A minibinder against a Kribbella DUF1016 protein

An arginine on one of the target's helices stood at the centre of this site, where the starting design surrounded it with hydrophobic and polar side chains. The target was a DUF1016 N-terminal domain-containing protein from Kribbella, possibly one domain of it, and the binder was a helical miniprotein of 63 residues. Every structure and outcome here came from prediction, and nothing was measured.

Target sequence: MTSTPTERPSMPAWYPAFLEAVAAHLVLDREPLLTHWWIGRELLRWQEKPDWTNRCLIHLSTDLTARFPAHKGLSVRNLTYMRAFAEAWPHEAYARGPLAGLPWYHHLTLLQLLDNPTLRLWYARQSIDNNWTRAALTTNITNNLYRQAHLRRPPKRPSTD

Starting design: MRIRREELSESAYRFLQREYELDVRDGFPGDFENFLLNIAYIIRKYFGEEGLDDYIDFARSQQ

Computed backbone of the complex, before any changes:
């Protein structure tokens, strides 16, 4: 510990507006996946500011966690994945529709392990249709289930009838 | 660049441990080493090496 307080670097003048914009999504009565999507949209929008620094995200996590200590998902890691989620699915309709049946933690797995949007959607659909756990989703991606399901069909076994 | 556990200052370790505990509360399935690999990967992917350096420097500045 230093003998002086650690000084917080100067934040952009717009930082309080950024914090309030994100905080507003946390107080709405909304489905959690949709809340995460909208926070991601805020992060994408504010990151376009020419004086954005990566400290803006880090300070956001600290300030949100302090204001909403019981709220889940406010770590730097989770906020970064919310940005990734909104970037991967640029229309709110995805979060309201085809992806709504999949919990946030499955979406983190898709974003972590896959870059291809066709593969993300395919595994998302499989997870929903088969009620996969997160562990099962991870295993099926790692084993490249998509490739196995799309391999050339084996020749029909000759009939003995 | 990776975040190496054995190279962390005490203040950086405490900050990253708190971040890890938040993620464990939210369902993160790995241990602290897996967390360090994961957060370094995702920050680098979306914010570059500079973003990761900023994150580590921020962690060091916490008391």
């Amino acid at each position: 510990m230093t003998s002086t307080p650690t000084e917080r670097p100067s934040m952009p003048a717009w930082y309080p507006a950024f914090l309030e914009a994100v905080a507003a999504h946390l107080v709405l009565d909304r489905e959690p996946l949709l809340t995460h999507w909208w926070i991601g949209r805020e992060l994408l929008r504010w990151q376009e500011k020419p004086d954005w620094t990566n400290r803006c995200l880090i300070h956001l996590s600290t300030d949100l966690t302090a204001r909403f200590p019981a709220h889940k998902g406010l770590s730097v890691r989770n906020l970064t994945y919310m940005r990734a989620f909104a970037e991967a699915w640029p229309h709110e309709a995805y979060a309201r529709g085809p992806l709504a049946g999949l919990p946030w933690y499955h979406h983190l797995t898709l974003l972590q392990l896959l870059d291809n949007p066709t593969l993300r959607l395919w595994y998302a659909r499989q997870s929903i249709d088969n009620n996969w756990t997160r562990a099962a989703l991870t295993t099926n991606i790692t084993n490249n289930l998509y490739r196995q399901a799309h391999l050339r069909r084996p020749p029909k076994r000759p009939s003995t009838d | 660049m990776r975040i190496r556990r054995e190279e962390l200052s005490e203040s950086a370790y405490r900050f990253l441990q708190r971040e890890y505990e938040l993620d464990v509360r939210d369902g993160f399935p790995g241990d602290f080493e897996n967390f360090l690999l994961n957060i370094a990967y995702i920050i680098r992917k979306y914010f570059g090496e500079e973003g990761l350096d900023d994150y580590i420097d921020f962690a060091r500045s916490q008391q």

That arginine was the target's R77. The binder's D23 formed a salt bridge with it, N38 hydrogen-bonded to it, and F28, F35 and I39 lay against it. Each mutant was built on the best design so far and compared with it.

Mutant 1. P29Q was predicted to stabilize the complex. Proline and glutamine alike, in the loop after the binder's first helix, only grazed the target's R134, so the contacts did not explain the gain. The mutation was carried forward.

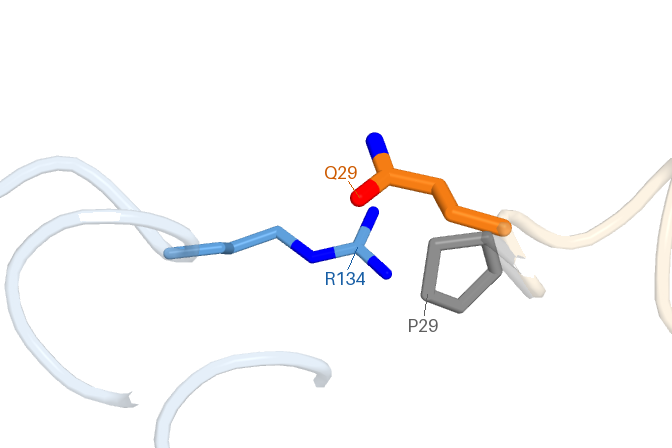
P29Q beside the target's R134, with the old side chain gray, the new one orange and target residues blue. Throughout, dashed lines are the polar contacts of just the one model drawn; the text goes by what most predictions agree on, which may be fewer bonds.

Mutant 2. R25L left predicted affinity about level and was not kept. In the binder's first helix, arginine had hydrogen-bonded to the backbone of the target's P69 and H71, whereas leucine rested on the target's K72. Those bonds were apparently replaceable, perhaps offset by the nonpolar contact and by shifts nearby.

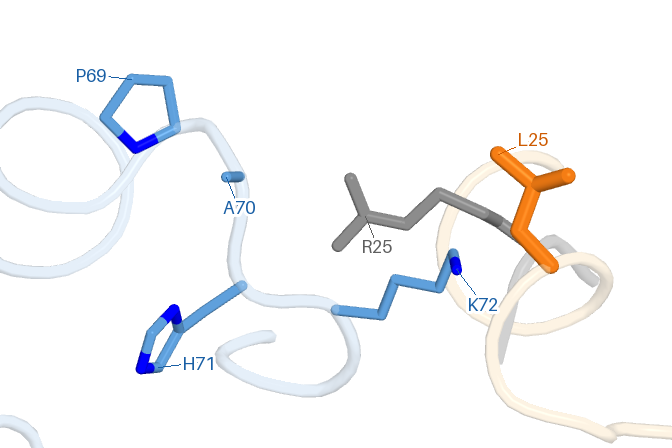
R25L with the target's P69, A70, H71 and K72.

Mutant 3. Q29E ranked about the same and was set aside. Where glutamine had brushed the target's R134, glutamate lay against it and formed a salt bridge. An ion pair on a loop may barely repay the cost of shedding water.

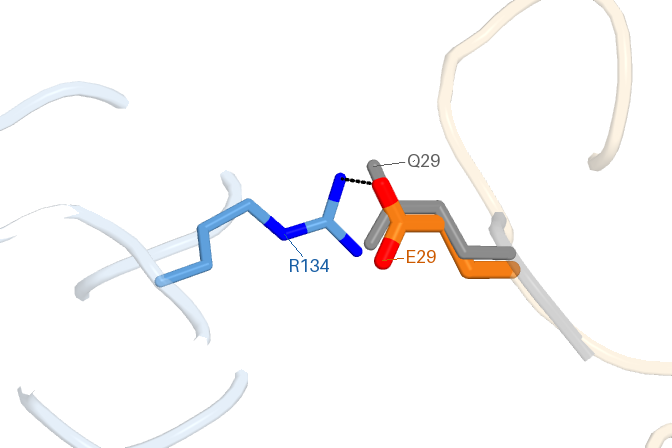
Q29E beside the target's R134.

Mutant 4. Y46Q+Y55S came out far behind in the prediction, with no reliable binding pose. Y46, in the binder's second helix, had covered the target's T80, R83 and A84, while Y55, in the third, had met the target's I58 and V76. Losing both rings probably removed too much buried surface, though their shares could not be separated.

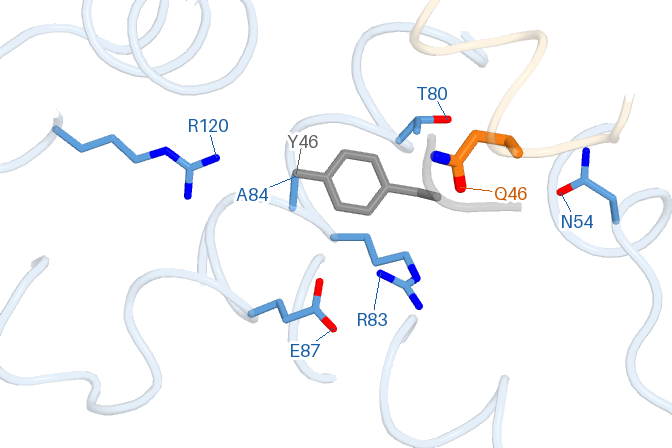
Y46Q, laid onto the earlier design's pose, near the target's T80, R83, A84 and E87.

Mutant 5. R25Y was predicted to destabilize the complex. Tyrosine gave up the bonds to the target's P69 and H71 backbone and leaned on its K72. Leucine had done likewise without penalty, so the bulky ring may have fitted less well, although the contacts showed no clear cause.

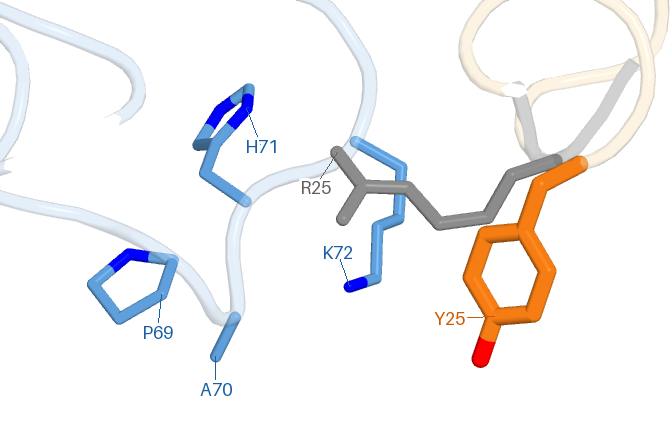
R25Y with the target's P69, A70, H71 and K72.

Mutant 6. With Y55F, predicted affinity hardly moved, and tyrosine was retained. Phenylalanine stayed on the target's I58 but left its V76, which the binder's F15 now reached. The hydroxyl seemed dispensable on this hydrophobic patch.

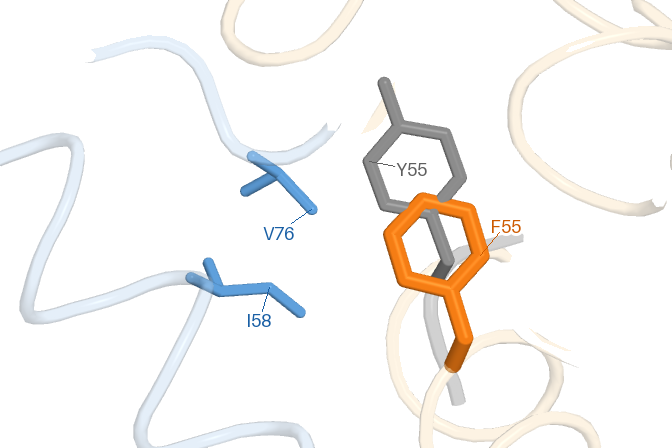
Y55F against the target's I58 and V76.

Mutant 7. G27F+F47V ranked far worse, and no pose could be assigned with confidence. The backbone of the binder's loop residue G27 had hydrogen-bonded to the target's R134, and F47, in the second helix, had nestled among the target's Q47, N54, L57, T80 and R83. A crowded loop, an underfilled niche or both could have been responsible.

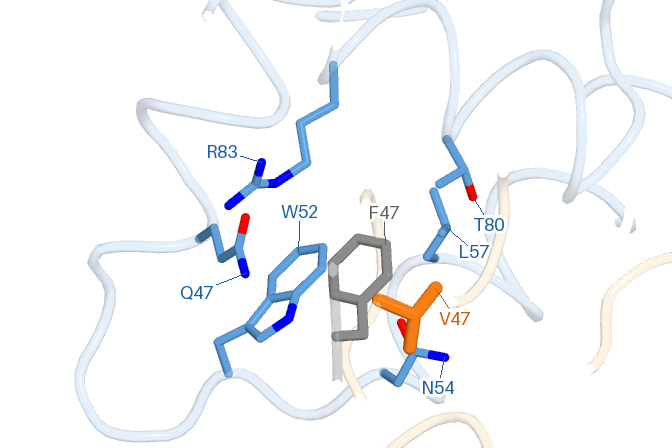
F47V, laid onto the earlier design's pose, among the target's Q47, N54, L57, T80 and R83.

Mutant 8. Predicted affinity fell sharply with D26A+F58W, and the binder's placement became uncertain. D26, in its first helix, had touched the target's K72 and hydrogen-bonded to the backbone of G73, which an alanine side chain cannot do. F58, in its third helix, had rested on the target's I58 and H59, where tryptophan may have been too large.

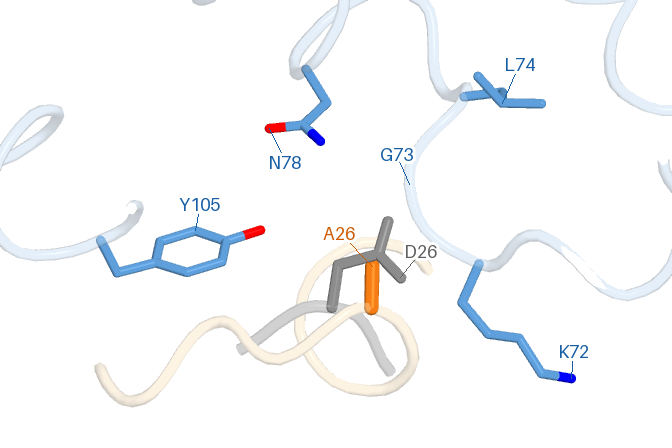
D26A near the target's K72, G73, L74, N78 and Y105.

Mutant 9. D26Y+F58I was predicted to destabilize the complex greatly. Tyrosine hydrogen-bonded to the target's H36 and touched its K72, G73, N78 and W104, but the bond to G73 vanished, as did neighbouring bonds made by the binder's D23 and R25. Isoleucine traded the target's H59 for its R55. The wider contact may have disturbed a polar network, though neither mutation was tested alone.

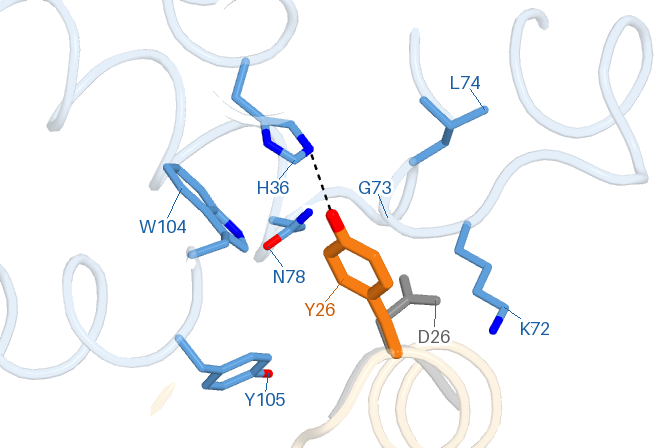
D26Y among the target's H36, K72, G73, N78 and W104.

Mutant 10. G27S+Y55K fell far behind in the prediction and yielded no trustworthy pose. Serine added a side chain where the binder's loop had bonded to the target's R134. Lysine replaced the ring on the target's I58 and V76 with a positive charge, plausibly a poor match for that patch and the nearby R55. Either might have sufficed.

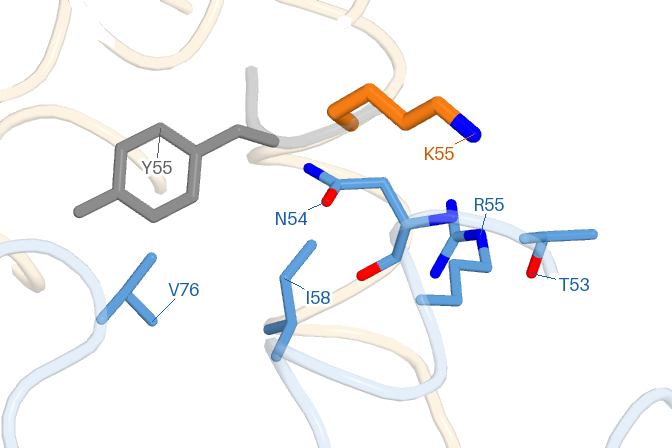
Y55K, laid onto the earlier design's pose, near the target's R55, I58 and V76.

Mutant 11. I39G ranked much worse, leaving no dependable model of the complex. Isoleucine, in the binder's second helix, had supported the target's R77. Glycine offers no side chain and favors helices poorly, so both the contact and the binder's fold may have suffered.

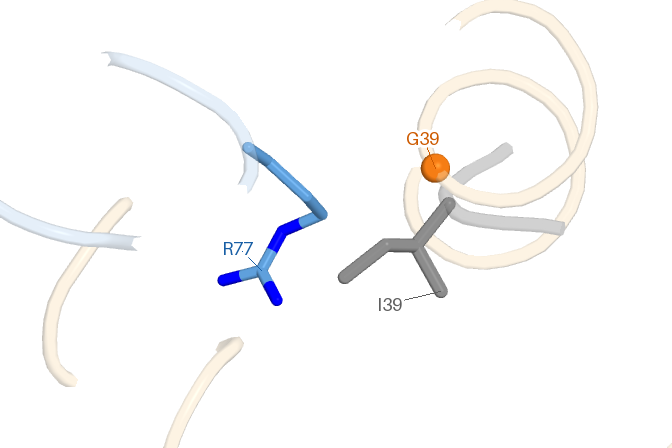
I39G beside the target's R77.

Mutant 12. For R25L+I43Y, predicted affinity dropped steeply and the pose was unresolved. R25L, which removed bonds to the target's P69 and H71, had been neutral alone, so suspicion fell on I43Y. That isoleucine, in the binder's second helix, had only skimmed the target's N54, V76 and T80, yet there may have been no room for a ring.

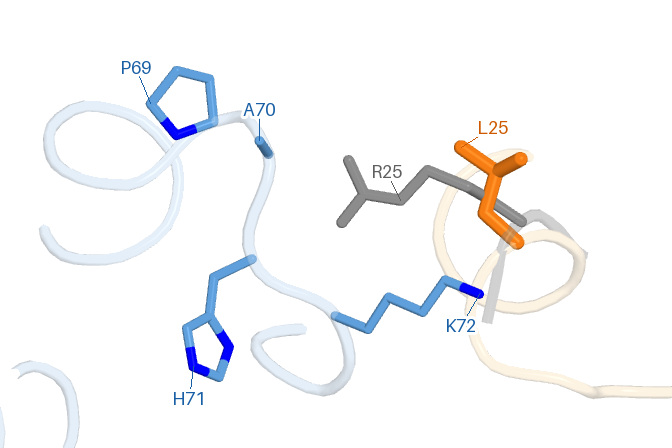
R25L, laid onto the earlier design's pose, near the target's P69, H71 and K72.

Mutant 13. Y46Q+F47Y came out ahead in the prediction and became the best design so far. Glutamine kept the old tyrosine's contact with the target's T80 and A84, and added hydrogen bonds to its R83, E87 and the A84 backbone. Y47 held most of phenylalanine's niche, including the target's L57, T80 and R83. An amide, both donor and acceptor, plausibly suited this charged edge, but the credit belonged to the pair. In hindsight, Y55S became the likelier culprit in mutant 4.

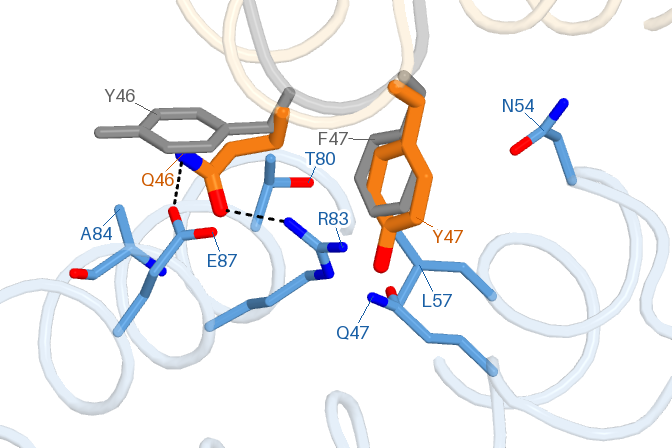
Y46Q+F47Y with the target's N54, L57, T80, R83, A84 and E87.

Mutant 14. D54L+F58H ranked far worse. In the binder's third helix, leucine still touched the target's N54 but lost aspartate's hydrogen bond to it. Histidine kept the target's I58 while losing its R55 and H59. The lost bond and the smaller, more polar ring could each have contributed.

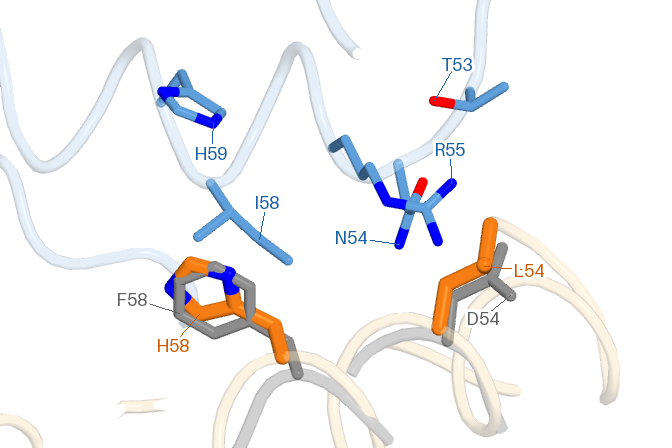
D54L+F58H near the target's N54, R55, I58 and H59.

Mutant 15. G27Q was predicted to destabilize the complex severely. Glutamine reached the target's Y105, but the backbone bond to its R134 disappeared, along with contacts from the binder's R25 and Q29. Glycine probably allowed a loop shape that other residues adopt poorly, consistent with the pairs containing G27F and G27S.

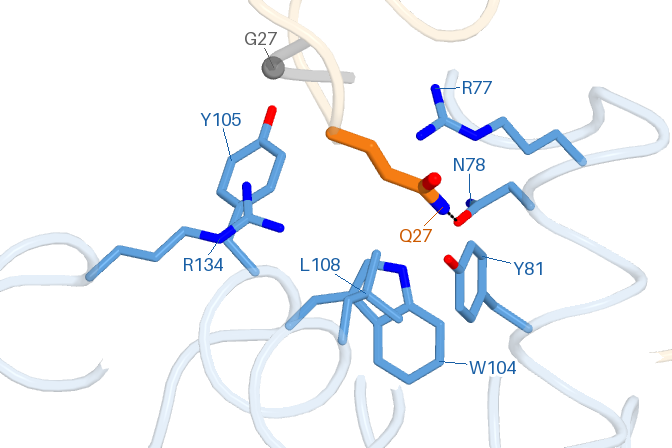
G27Q, with the old binder laid onto the new pose, near the target's R77, Y105 and R134.

Mutant 16. I42V+F58Y finished roughly even in the prediction and was not adopted. Valine, in the binder's second helix, sat on the target's T80 and Y81 as isoleucine had. Tyrosine kept the target's R55 and I58, though not H59. These conservative changes apparently preserved enough packing.

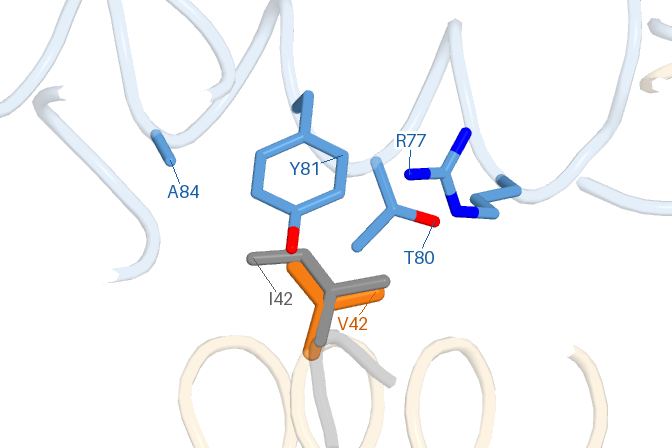
I42V among the target's R77, T80, Y81 and A84.

Mutant 17. Predicted affinity rose with N38D+S61E, and both mutations were kept. In the binder's second helix, aspartate turned asparagine's hydrogen bond with the target's R77 into a salt bridge while still bonding to its Y81 and Q112. In the third, glutamate paired with the target's R55, where serine had made no lasting contact. Acids plausibly complemented this arginine-rich face, although neither was tested separately.

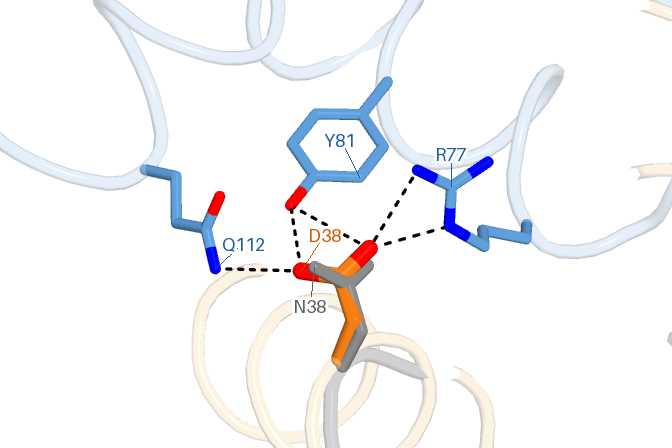
N38D with the target's R77, Y81 and Q112.

Mutant 17 was the best overall, carrying P29Q+N38D+Y46Q+F47Y+S61E. It ranked far better than the starting design, and its interface was predicted with confidence.

Final design: MRIRREELSESAYRFLQREYELDVRDGFQGDFENFLLDIAYIIRKQYGEEGLDDYIDFAREQQ

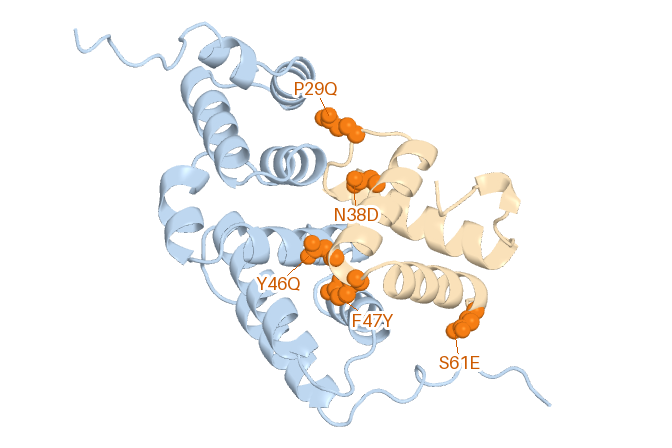
The final complex, with the target pale blue, the binder pale orange and the side chains that differ from the start as orange spheres.

The predictions favored a binder that surrounded the target's R77 with acids at positions 23 and 38 and hydrophobic side chains at 28, 35 and 39. They favored glycine at binder position 27, next to the target's R134, with glutamine or glutamate at 29. Aromatic rings suited binder position 47, against the target's L57, T80 and R83, and positions 55 and 58, against its I58, while isoleucine or valine served at 42. At the margins, the preferred design placed Q46 by the target's R83 and E87, and E61 by its R55, though each was supported only as part of a pair.

The clearest things to avoid were a side chain at binder position 27, glycine at 39 and tyrosine at 25. Paired mutants also cautioned against a ring at 43, a small or charged residue at 55, shrinking 47, straying from phenylalanine or tyrosine at 58, and replacing D26 or D54. An added salt bridge or a broader contact did not by itself ensure higher predicted affinity.